# Fitting a helical minibinder to a 2'-5' RNA ligase

How does a small protein hold on to a surface that mixes charged, polar and oily groups? Our target, a 2'-5' RNA ligase from Sphingomonadales, presents flexible arginines and a cluster of histidines and threonines alongside prolines and aromatic rings. Covering the nonpolar parts is generally favorable, but polar groups that lose their water need new partners.

Here is the target: MSEPPATAQGGGEAAPVRRPPLLVTGELPPDILAWADGLRRAHFPPERNRLRAHVTLFHALPNGVEAELRQVLGELAGAPPPAAQISGLMKLGGGTALAIDCPDLVTLHGRIADRMHGLLTRQDAQPLKLHITIQNKVTSEAARKLQAELGPTLEPRAFRFHGFGLYAYEDGLWRPIRNFAFRG

And here is our starting minibinder, 72 residues long: EIDFEEYIDELREFLPFFGYSPEEIQEMVSIVRKYAPGFKSPSDFYDKLSGNLSEKKLLELFAIFLYIDDEQ

In silico complex, binder last:
């Protein structure tokens, strides 16, 4: 998550102004991140694997709400770190994700959604299904093979989310804007 | 990395899941073909559509692109 390239503006002529969409994540503790990212490196096609393991709360919010969003995330990060559990696998058709049970983060997500006042895309307005994608863009057969091999050996893992992450989309990567640590 | 016609096919496949009607889908496909034919990257897609659509519609199309590309 920390490696999006910085893009310098050209000095000799005005560059086009771009207002990228914003993304919000639930930030994983380092041990869960490292473990899930290891699964992602093993099973996501390497030529398509551009991101580290992540948990997305909102995929595309308007750039113009950044100031309000930062205030909302900062306010809600006053909550205690939400307790979570890796609860199994989620099938993606052409991939596999780790399913997460975390009712307190679902509640916080709902509060963020309410404060966005109908600015959500239809995708982000869907019921939240917390997950970490570890494989995508593979055949259905490869997905089923991983699910059959990994599913029986996958033990529940308890953890706490560390915060909210706020990012801007940038050329297939996420440019970090700010992390809002849970303080409660 | 993304073939344009494959992206169009994926739009048609996934837009109904978000409640778009066949008429809305045809309109959205027509807009992408008109303003962003053969886009090369997500940023290229966004830039070509920006200024040719309302922000709401641009954001909806871009969110579907992100869904297709990473999160399904």
């Amino acid at each position: 998550m920390s490696e999006p390239p910085a893009t310098a503006q050209g000095g000799g002529e005005a560059a086009p102004v771009r207002r990228p969409p914003l993304l919000v994540t639930g930030e994983l503790p380092p041990d869960i991140l490292a473990w899930a990212d290891g699964l992602r490196r093993a099973h996501f096609p390497p030529e398509r694997n551009r991101l580290r393991a992540h948990v997305t709360l909102f995929h595309a919010l308007p750039n113009g709400v950044e100031a309000e969003l930062r205030q909302v995330l900062g306010e809600l990060a006053g909550a205690p770190p939400p307790a979570a559990q890796i609860s199994g696998l989620m099938k993606l058709g052409g991939g596999t994700a780790l399913a997460i049970d975390c009712p307190d983060l679902v509640t916080l997500h709902g509060r963020i959604a309410d404060r966005m006042h109908g600015l959500l895309t239809r995708q982000d307005a869907q019921p939240l299904k917390l997950h970490i994608t570890i494989q995508n863009k593979v055949t259905s057969e490869a997905a089923r093979k991983l699910q059959a091999e990994l599913g029986p050996t996958l033990e529940p893992r308890a953890f706490r989310f560390h915060g909210f992450g706020l990012y801007a989309y940038e050329d297939g990567l996420w440019r970090p804007i700010r992390n809002f640590a849970f303080r409660g | 990395e993304i073939d344009f016609e494959e992206y169009i096919d994926e739009l048609r496949e996934f837009l109904p899941f978000f409640g778009y009607s066949p008429e809305e889908i045809q309109e959205m496909v027509s807009i992408v073909r008109k303003y962003a034919p053969g886009f090369k990257s997500p940023s290229d897609f966004y830039d070509k559509l920006s200024g040719n659509l309302s922000e709401k519609k641009l954001l909806e199309l871009f969110a579907i692109f992100l869904y297709i590309d990473d999160e399904q």

Every structure here is computed, and every effect on binding is predicted from those models rather than measured.

At the start, the binder's fourth helix supplies much of the interface. We compare each mutant with the current lead, meaning the best design up to that point.

## Tyr20His and Asp70Gln

This double mutant is predicted to be a stronger binder than the starting design. Loop residue 20 rests against the target's Arg122 either way. In helix 4, residue 70 trades a salt bridge with target Arg40 for hydrogen bonds to the backbone of Arg48 and Leu51, and adds contact with Phe44 and Arg50. An amide can donate hydrogen bonds where a carboxylate cannot, though this mutant alone cannot separate the two changes. We keep both.

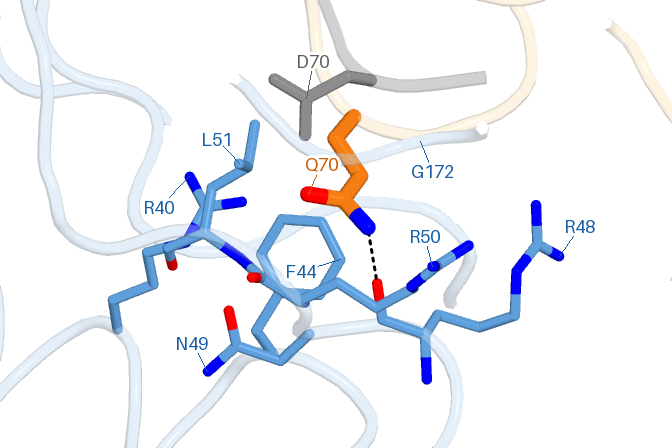
Asp70Gln, with the old side chain in gray, the new one in orange, and target residues including Arg40, Arg48 and Leu51 in blue. These views use one predicted model apiece and draw its polar contacts as dashes; a bond that most other predictions lack is treated as absent in the text.

## Ala63Gly

We set Ala63Gly against the current lead, and its computed binding is indistinguishable. This helix 4 alanine only grazes the target's Ala60 and Gln123, and glycine still brushes Gln123, so the methyl group seems to matter little in this pose. Alanine stays.

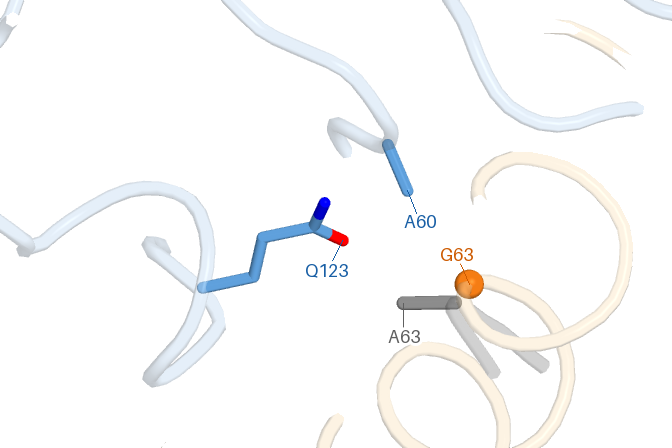
Ala63Gly beside the target's Ala60 and Gln123.

## Gln72Gly

If Gln72Gly is made, the binder is expected to bind better. The terminal glutamine lies against target Leu92, its backbone hydrogen bonding to His131 and Thr133, whereas glycine finds no lasting partner. Elsewhere, the backbone of binder Ile68 gains a hydrogen bond to target Asn136. Perhaps a smaller terminus lets the preceding helix settle. Gly72 carries forward.

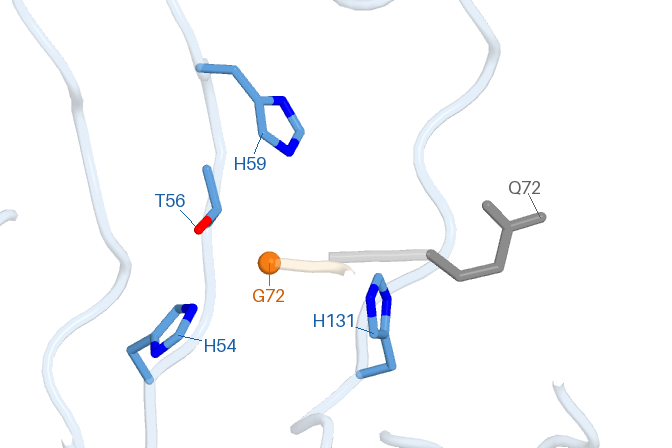
Gln72Gly, with the old binder laid onto the new pose, near target His54, Thr56, His59 and His131.

## His20Tyr

For His20Tyr, we'd expect stronger binding than the current lead's. Both rings lean on the target's Arg122, so the contacts don't explain the difference, although tyrosine is generally a good partner for arginine's flat, charged end. We keep the restored tyrosine, and infer that the earlier double mutant probably owed its gain to Asp70Gln.

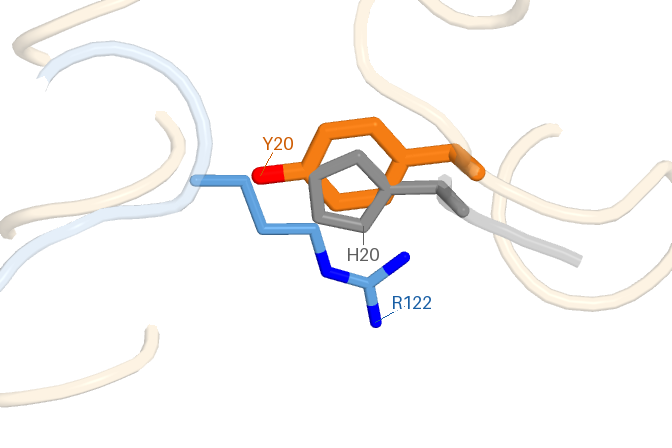
His20Tyr next to the target's Arg122.

## Phe18Tyr

Versus the current lead, Phe18Tyr is predicted to bind far worse. In helix 1, phenylalanine lies across the target's Gln123 and Gln126. Tyrosine hydrogen bonds to Gln123 but leaves Gln126, and the salt bridges from binder Glu6 and Glu10 to target Arg48 and Lys137 disappear. Accommodating the hydroxyl may cost more than its hydrogen bond repays. Phe18 stays.

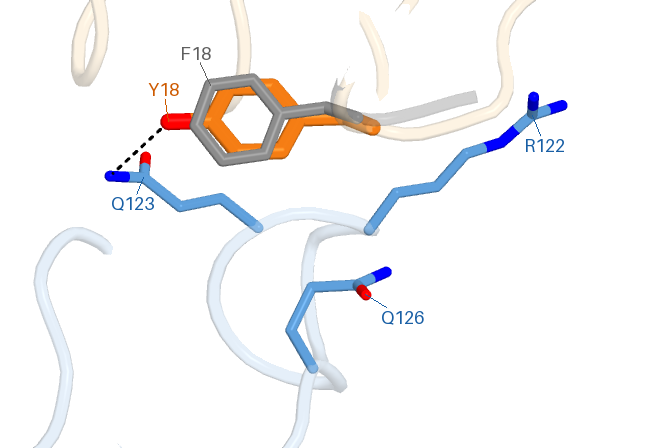
Phe18Tyr with target Arg122, Gln123 and Gln126.

## Ser50Gln

With Ser50Gln in place, modelled binding is weaker than for the current lead. This helix 3 serine just reaches the target's Arg18. Glutamine skims Val17, Arg18 and Arg19 without engaging them firmly. These faint contacts offer no clear explanation, and we retain serine.

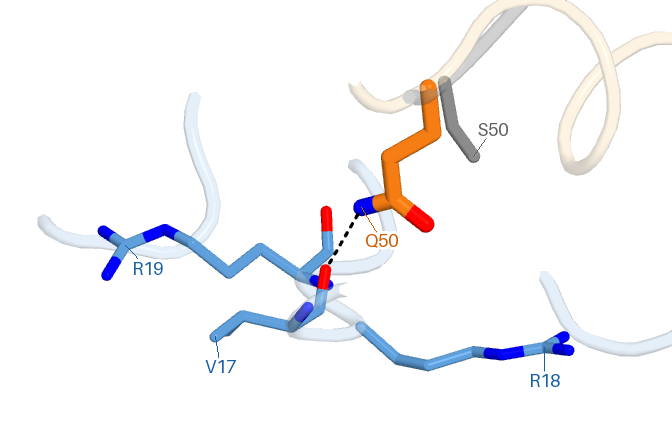
Ser50Gln alongside target Val17, Arg18 and Arg19.

## Phe18Tyr and Tyr20Phe

This mutant is predicted to be a much weaker binder than the current lead. Tyr18 touches the target's Arg122, Gln123 and Gln126, and Phe20 still meets Arg122, so the contacts reveal little. Since Phe18Tyr alone produces a large loss, we cannot judge Tyr20Phe separately. Neither is kept.

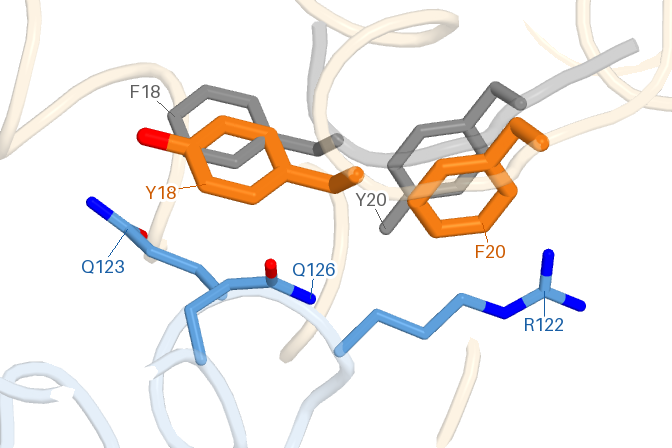
Phe18Tyr and Tyr20Phe with target Arg122, Gln123 and Gln126.

## Pro42Ile

Set against the current lead, Pro42Ile shows inferior computed binding. Proline, in helix 3, contacts the target's Arg50 and Gly172, while isoleucine meets Tyr169 instead. Binder Gln70 also loses its hydrogen bonds to target Arg40, Arg48 and Arg50. Proline's compact ring may help keep this region aligned, and it stays.

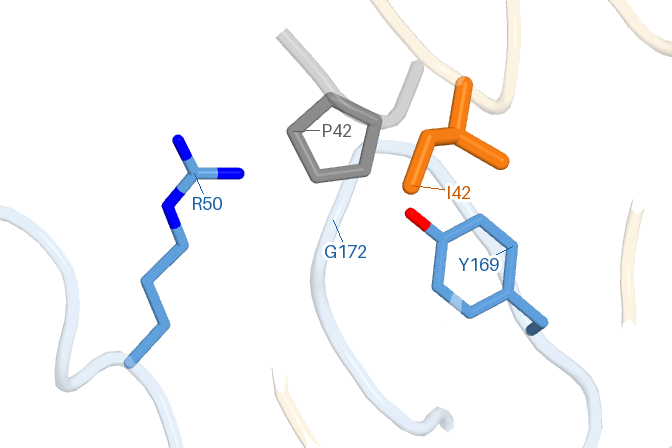
Pro42Ile among target Arg50, Tyr169 and Gly172.

## Phe18Thr

If Phe18Thr is made, the binder is expected to bind far worse. Threonine hardly reaches the target's Gln123 and Gln126, which the phenyl ring covers. Taken with the tyrosine result, this suggests that the position needs a broad face with no polar group. We keep phenylalanine.

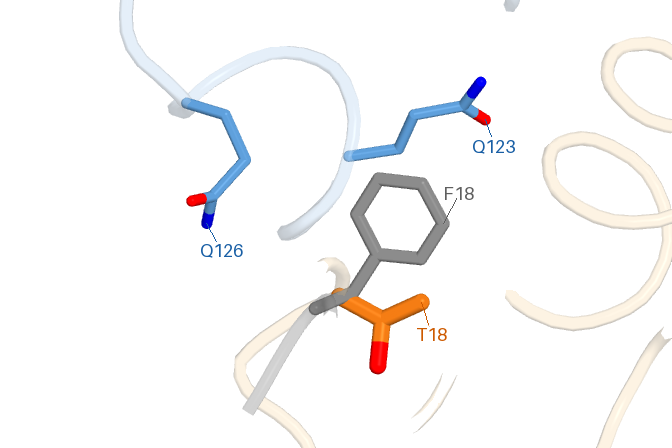
Phe18Thr opposite target Gln123 and Gln126.

## Ile68Val

For Ile68Val, we'd expect much weaker binding than the current lead's. This helix 4 residue hydrogen bonds through its backbone to the target's Asn136 and Lys137, and valine retains only the Lys137 bond. Notice that a side chain just one carbon smaller alters a backbone contact, perhaps by changing how the helix sits. Isoleucine remains.

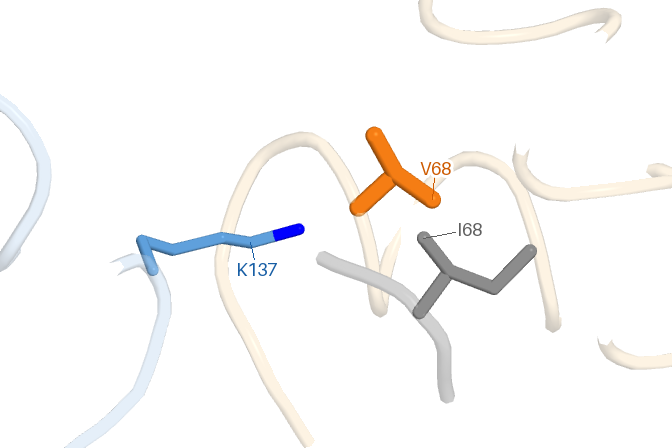
Ile68Val near the target's Lys137.

## Glu10Arg

Versus the current lead, Glu10Arg is predicted to bind far worse. Glutamate in helix 1 forms a salt bridge with the target's Lys137, while arginine makes no persistent contact. The likely cause is electrostatic, since a positive charge now replaces the lysine's negative partner. Glu10 stays.

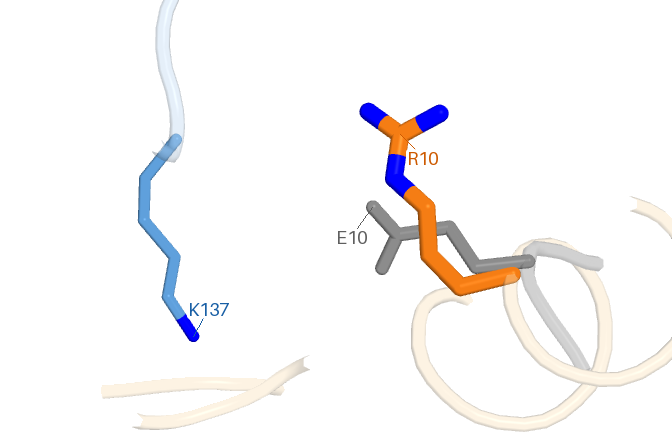
Glu10Arg with the target's Lys137.

## Ile64Ala and Leu66Phe

With both helix 4 changes in place, modelled binding is about the same as for the current lead. Residue 64 only brushes target Gln123 in either form. Residue 66 moves from target Tyr169 to Leu23, Leu51, His59 and Trp174, while binder Glu71 loses its packing against that histidine. Gains and losses may cancel, and neither change carries forward.

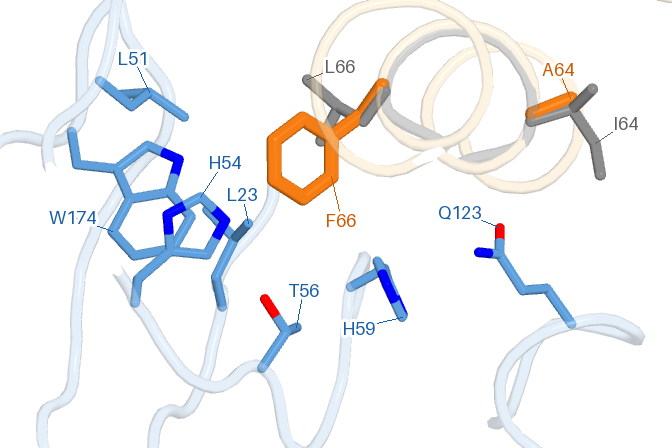
Leu66Phe and Ile64Ala with target residues including Leu23, Leu51, His59, Gln123 and Trp174.

## Lys56Ile

The Lys56Ile mutant is predicted to be a far weaker binder than the current lead. This helix 4 lysine makes only glancing contact with target Leu120, yet the mutant cannot be placed reliably on the target at all. That leaves us without a structural explanation. We retain lysine.

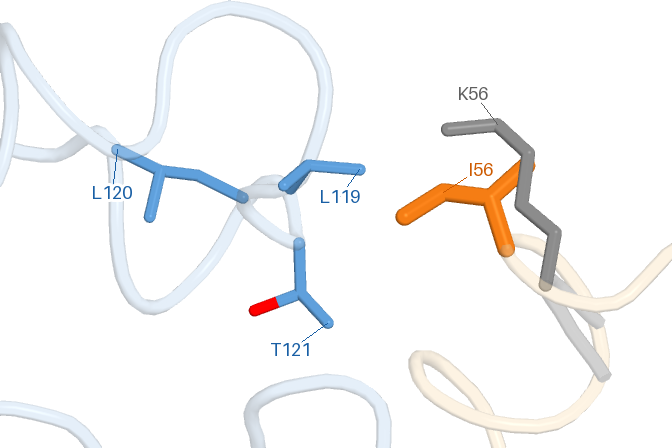
Lys56Ile with target Leu119, Leu120 and Thr121.

## Gly72Asn

We compare Gly72Asn with the current lead, and its computed binding is greatly inferior. Neither terminal residue engages the target firmly, but with asparagine the backbone bond from binder Ile68 to target Asn136 disappears. That is the bond gained with Gln72Gly, supporting the idea that a side chain here disturbs its neighbors. Glycine stays.

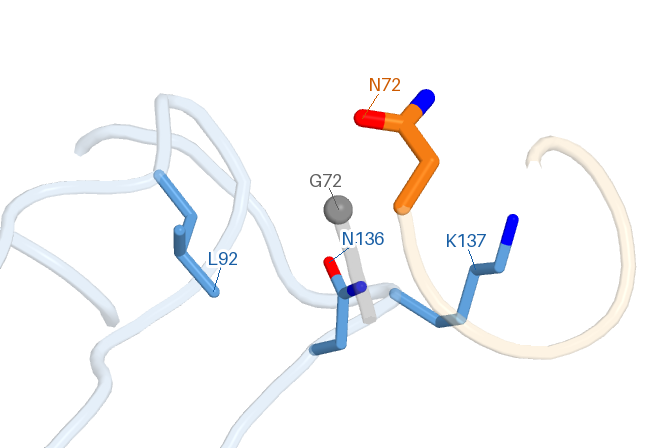
Gly72Asn near target Leu92, Asn136 and Lys137.

## Glu1Gly

If Glu1Gly is made, the binder is expected to bind worse. The first residue's backbone hydrogen bond to target Arg48 fades to a passing contact. Added flexibility, or the loss of negative charge near an arginine-rich loop, could be responsible. We keep glutamate.

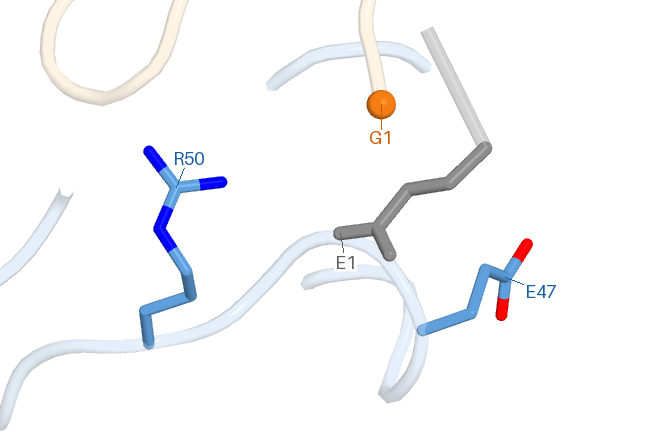
Glu1Gly with the target's Glu47 and Arg50.

## Ile68Gln

For Ile68Gln, we'd expect weaker binding than the current lead's. Its backbone bonds to the target's Asn136 and Lys137 both go. Yet the penalty is smaller than with valine, so those bonds cannot be the whole story. Isoleucine's particular shape may matter, and it stays.

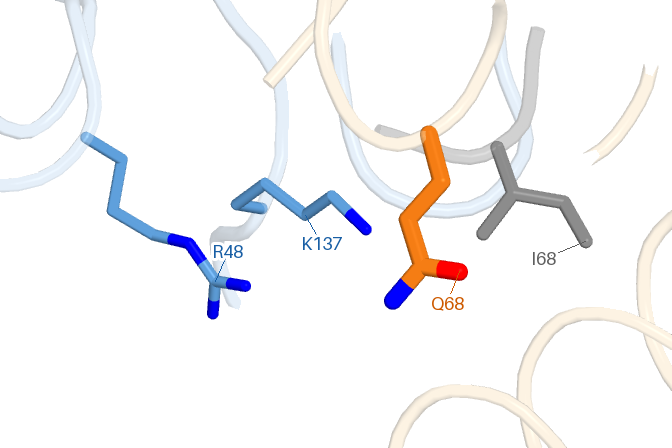
Ile68Gln with target Arg48 and Lys137.

## Ala63Gly

Versus the current lead, Ala63Gly is predicted to bind far better. Alanine here sits against target Thr121, whereas glycine makes a backbone hydrogen bond to Gln123. Binder Glu60 and Tyr67 give up contacts along the same stretch of target, suggesting that helix 4 repositions once the methyl group is gone. We keep Gly63.

Recall that this change made no appreciable difference before Gly72 and Tyr20 were in the lead. Its value apparently depends on the rest of the binder.

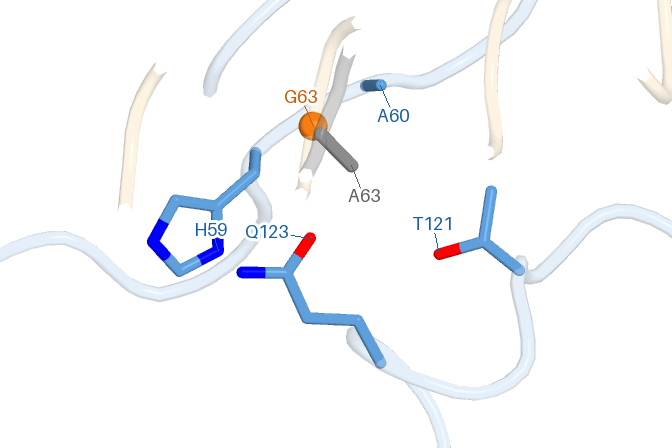
Ala63Gly among target His59, Ala60, Thr121 and Gln123.

## Glu71Gly

With Glu71Gly in place, modelled binding is weaker than for the current lead. From the end of helix 4, glutamate hydrogen bonds to the target's His54, Thr56 and His59. Glycine offers only backbone bonds, to target His131 and Thr133, which apparently cannot replace a carboxylate in this polar cluster. Glu71 stays.

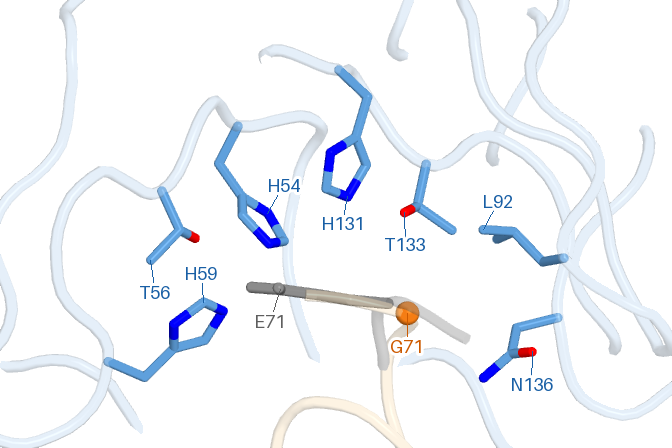
Glu71Gly with target residues including His54, Thr56, His59, His131 and Thr133.

## Ala63Gly, Asp70Gln and Gln72Gly together

The best design overall carries these three changes and is predicted to bind far better than the start.

Its sequence is: EIDFEEYIDELREFLPFFGYSPEEIQEMVSIVRKYAPGFKSPSDFYDKLSGNLSEKKLLELFGIFLYIDQEG

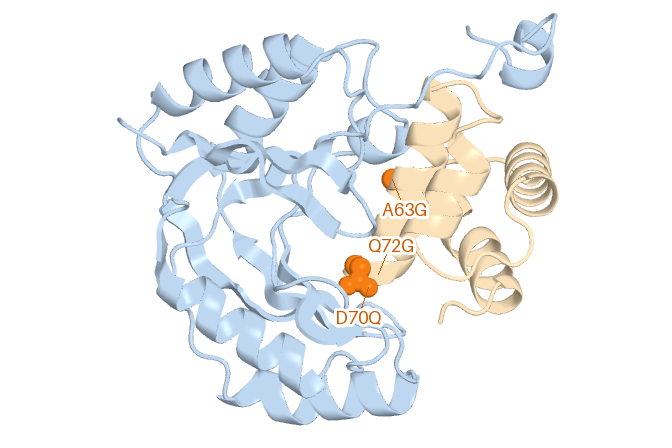
The whole final complex, with the target in pale blue, the binder in pale orange and the side chains that differ from the start as orange spheres.

So what does this target want from a binder? At the end of helix 4, the predictions favor specific polar partners. Binder Glu71 places a carboxylate among target His54, Thr56 and His59, while binder Gln70 offers a neutral amide to target Arg40 and the backbone of Arg48 and Arg50.

They also favor acids facing the target's positive charges. The direct evidence is for binder Glu10, opposite target Lys137. Binder Glu6, Glu24 and Asp69 form modelled salt bridges too, but remain untested.

For packing, the preferred binder residues are phenylalanine at 18, over target Gln123 and Gln126, tyrosine at 20, against target Arg122, and proline at 42, beside target Arg50. Binder Tyr46, Leu59 and Phe62, also untested, cover the nonpolar patch around target Pro21. Isoleucine is favored at binder position 68, and glycine at 72 and, in this sequence context, at 63, probably because they let the backbone sit well.

Finally, the predictions argue against a hydroxyl-bearing residue at binder position 18, a positive charge at 10, a shorter or polar residue at 68, and an amide side chain at 72. They also advise care with the binder's Glu1, Ser50 and Lys56, because even a residue with little visible contact can be costly to change.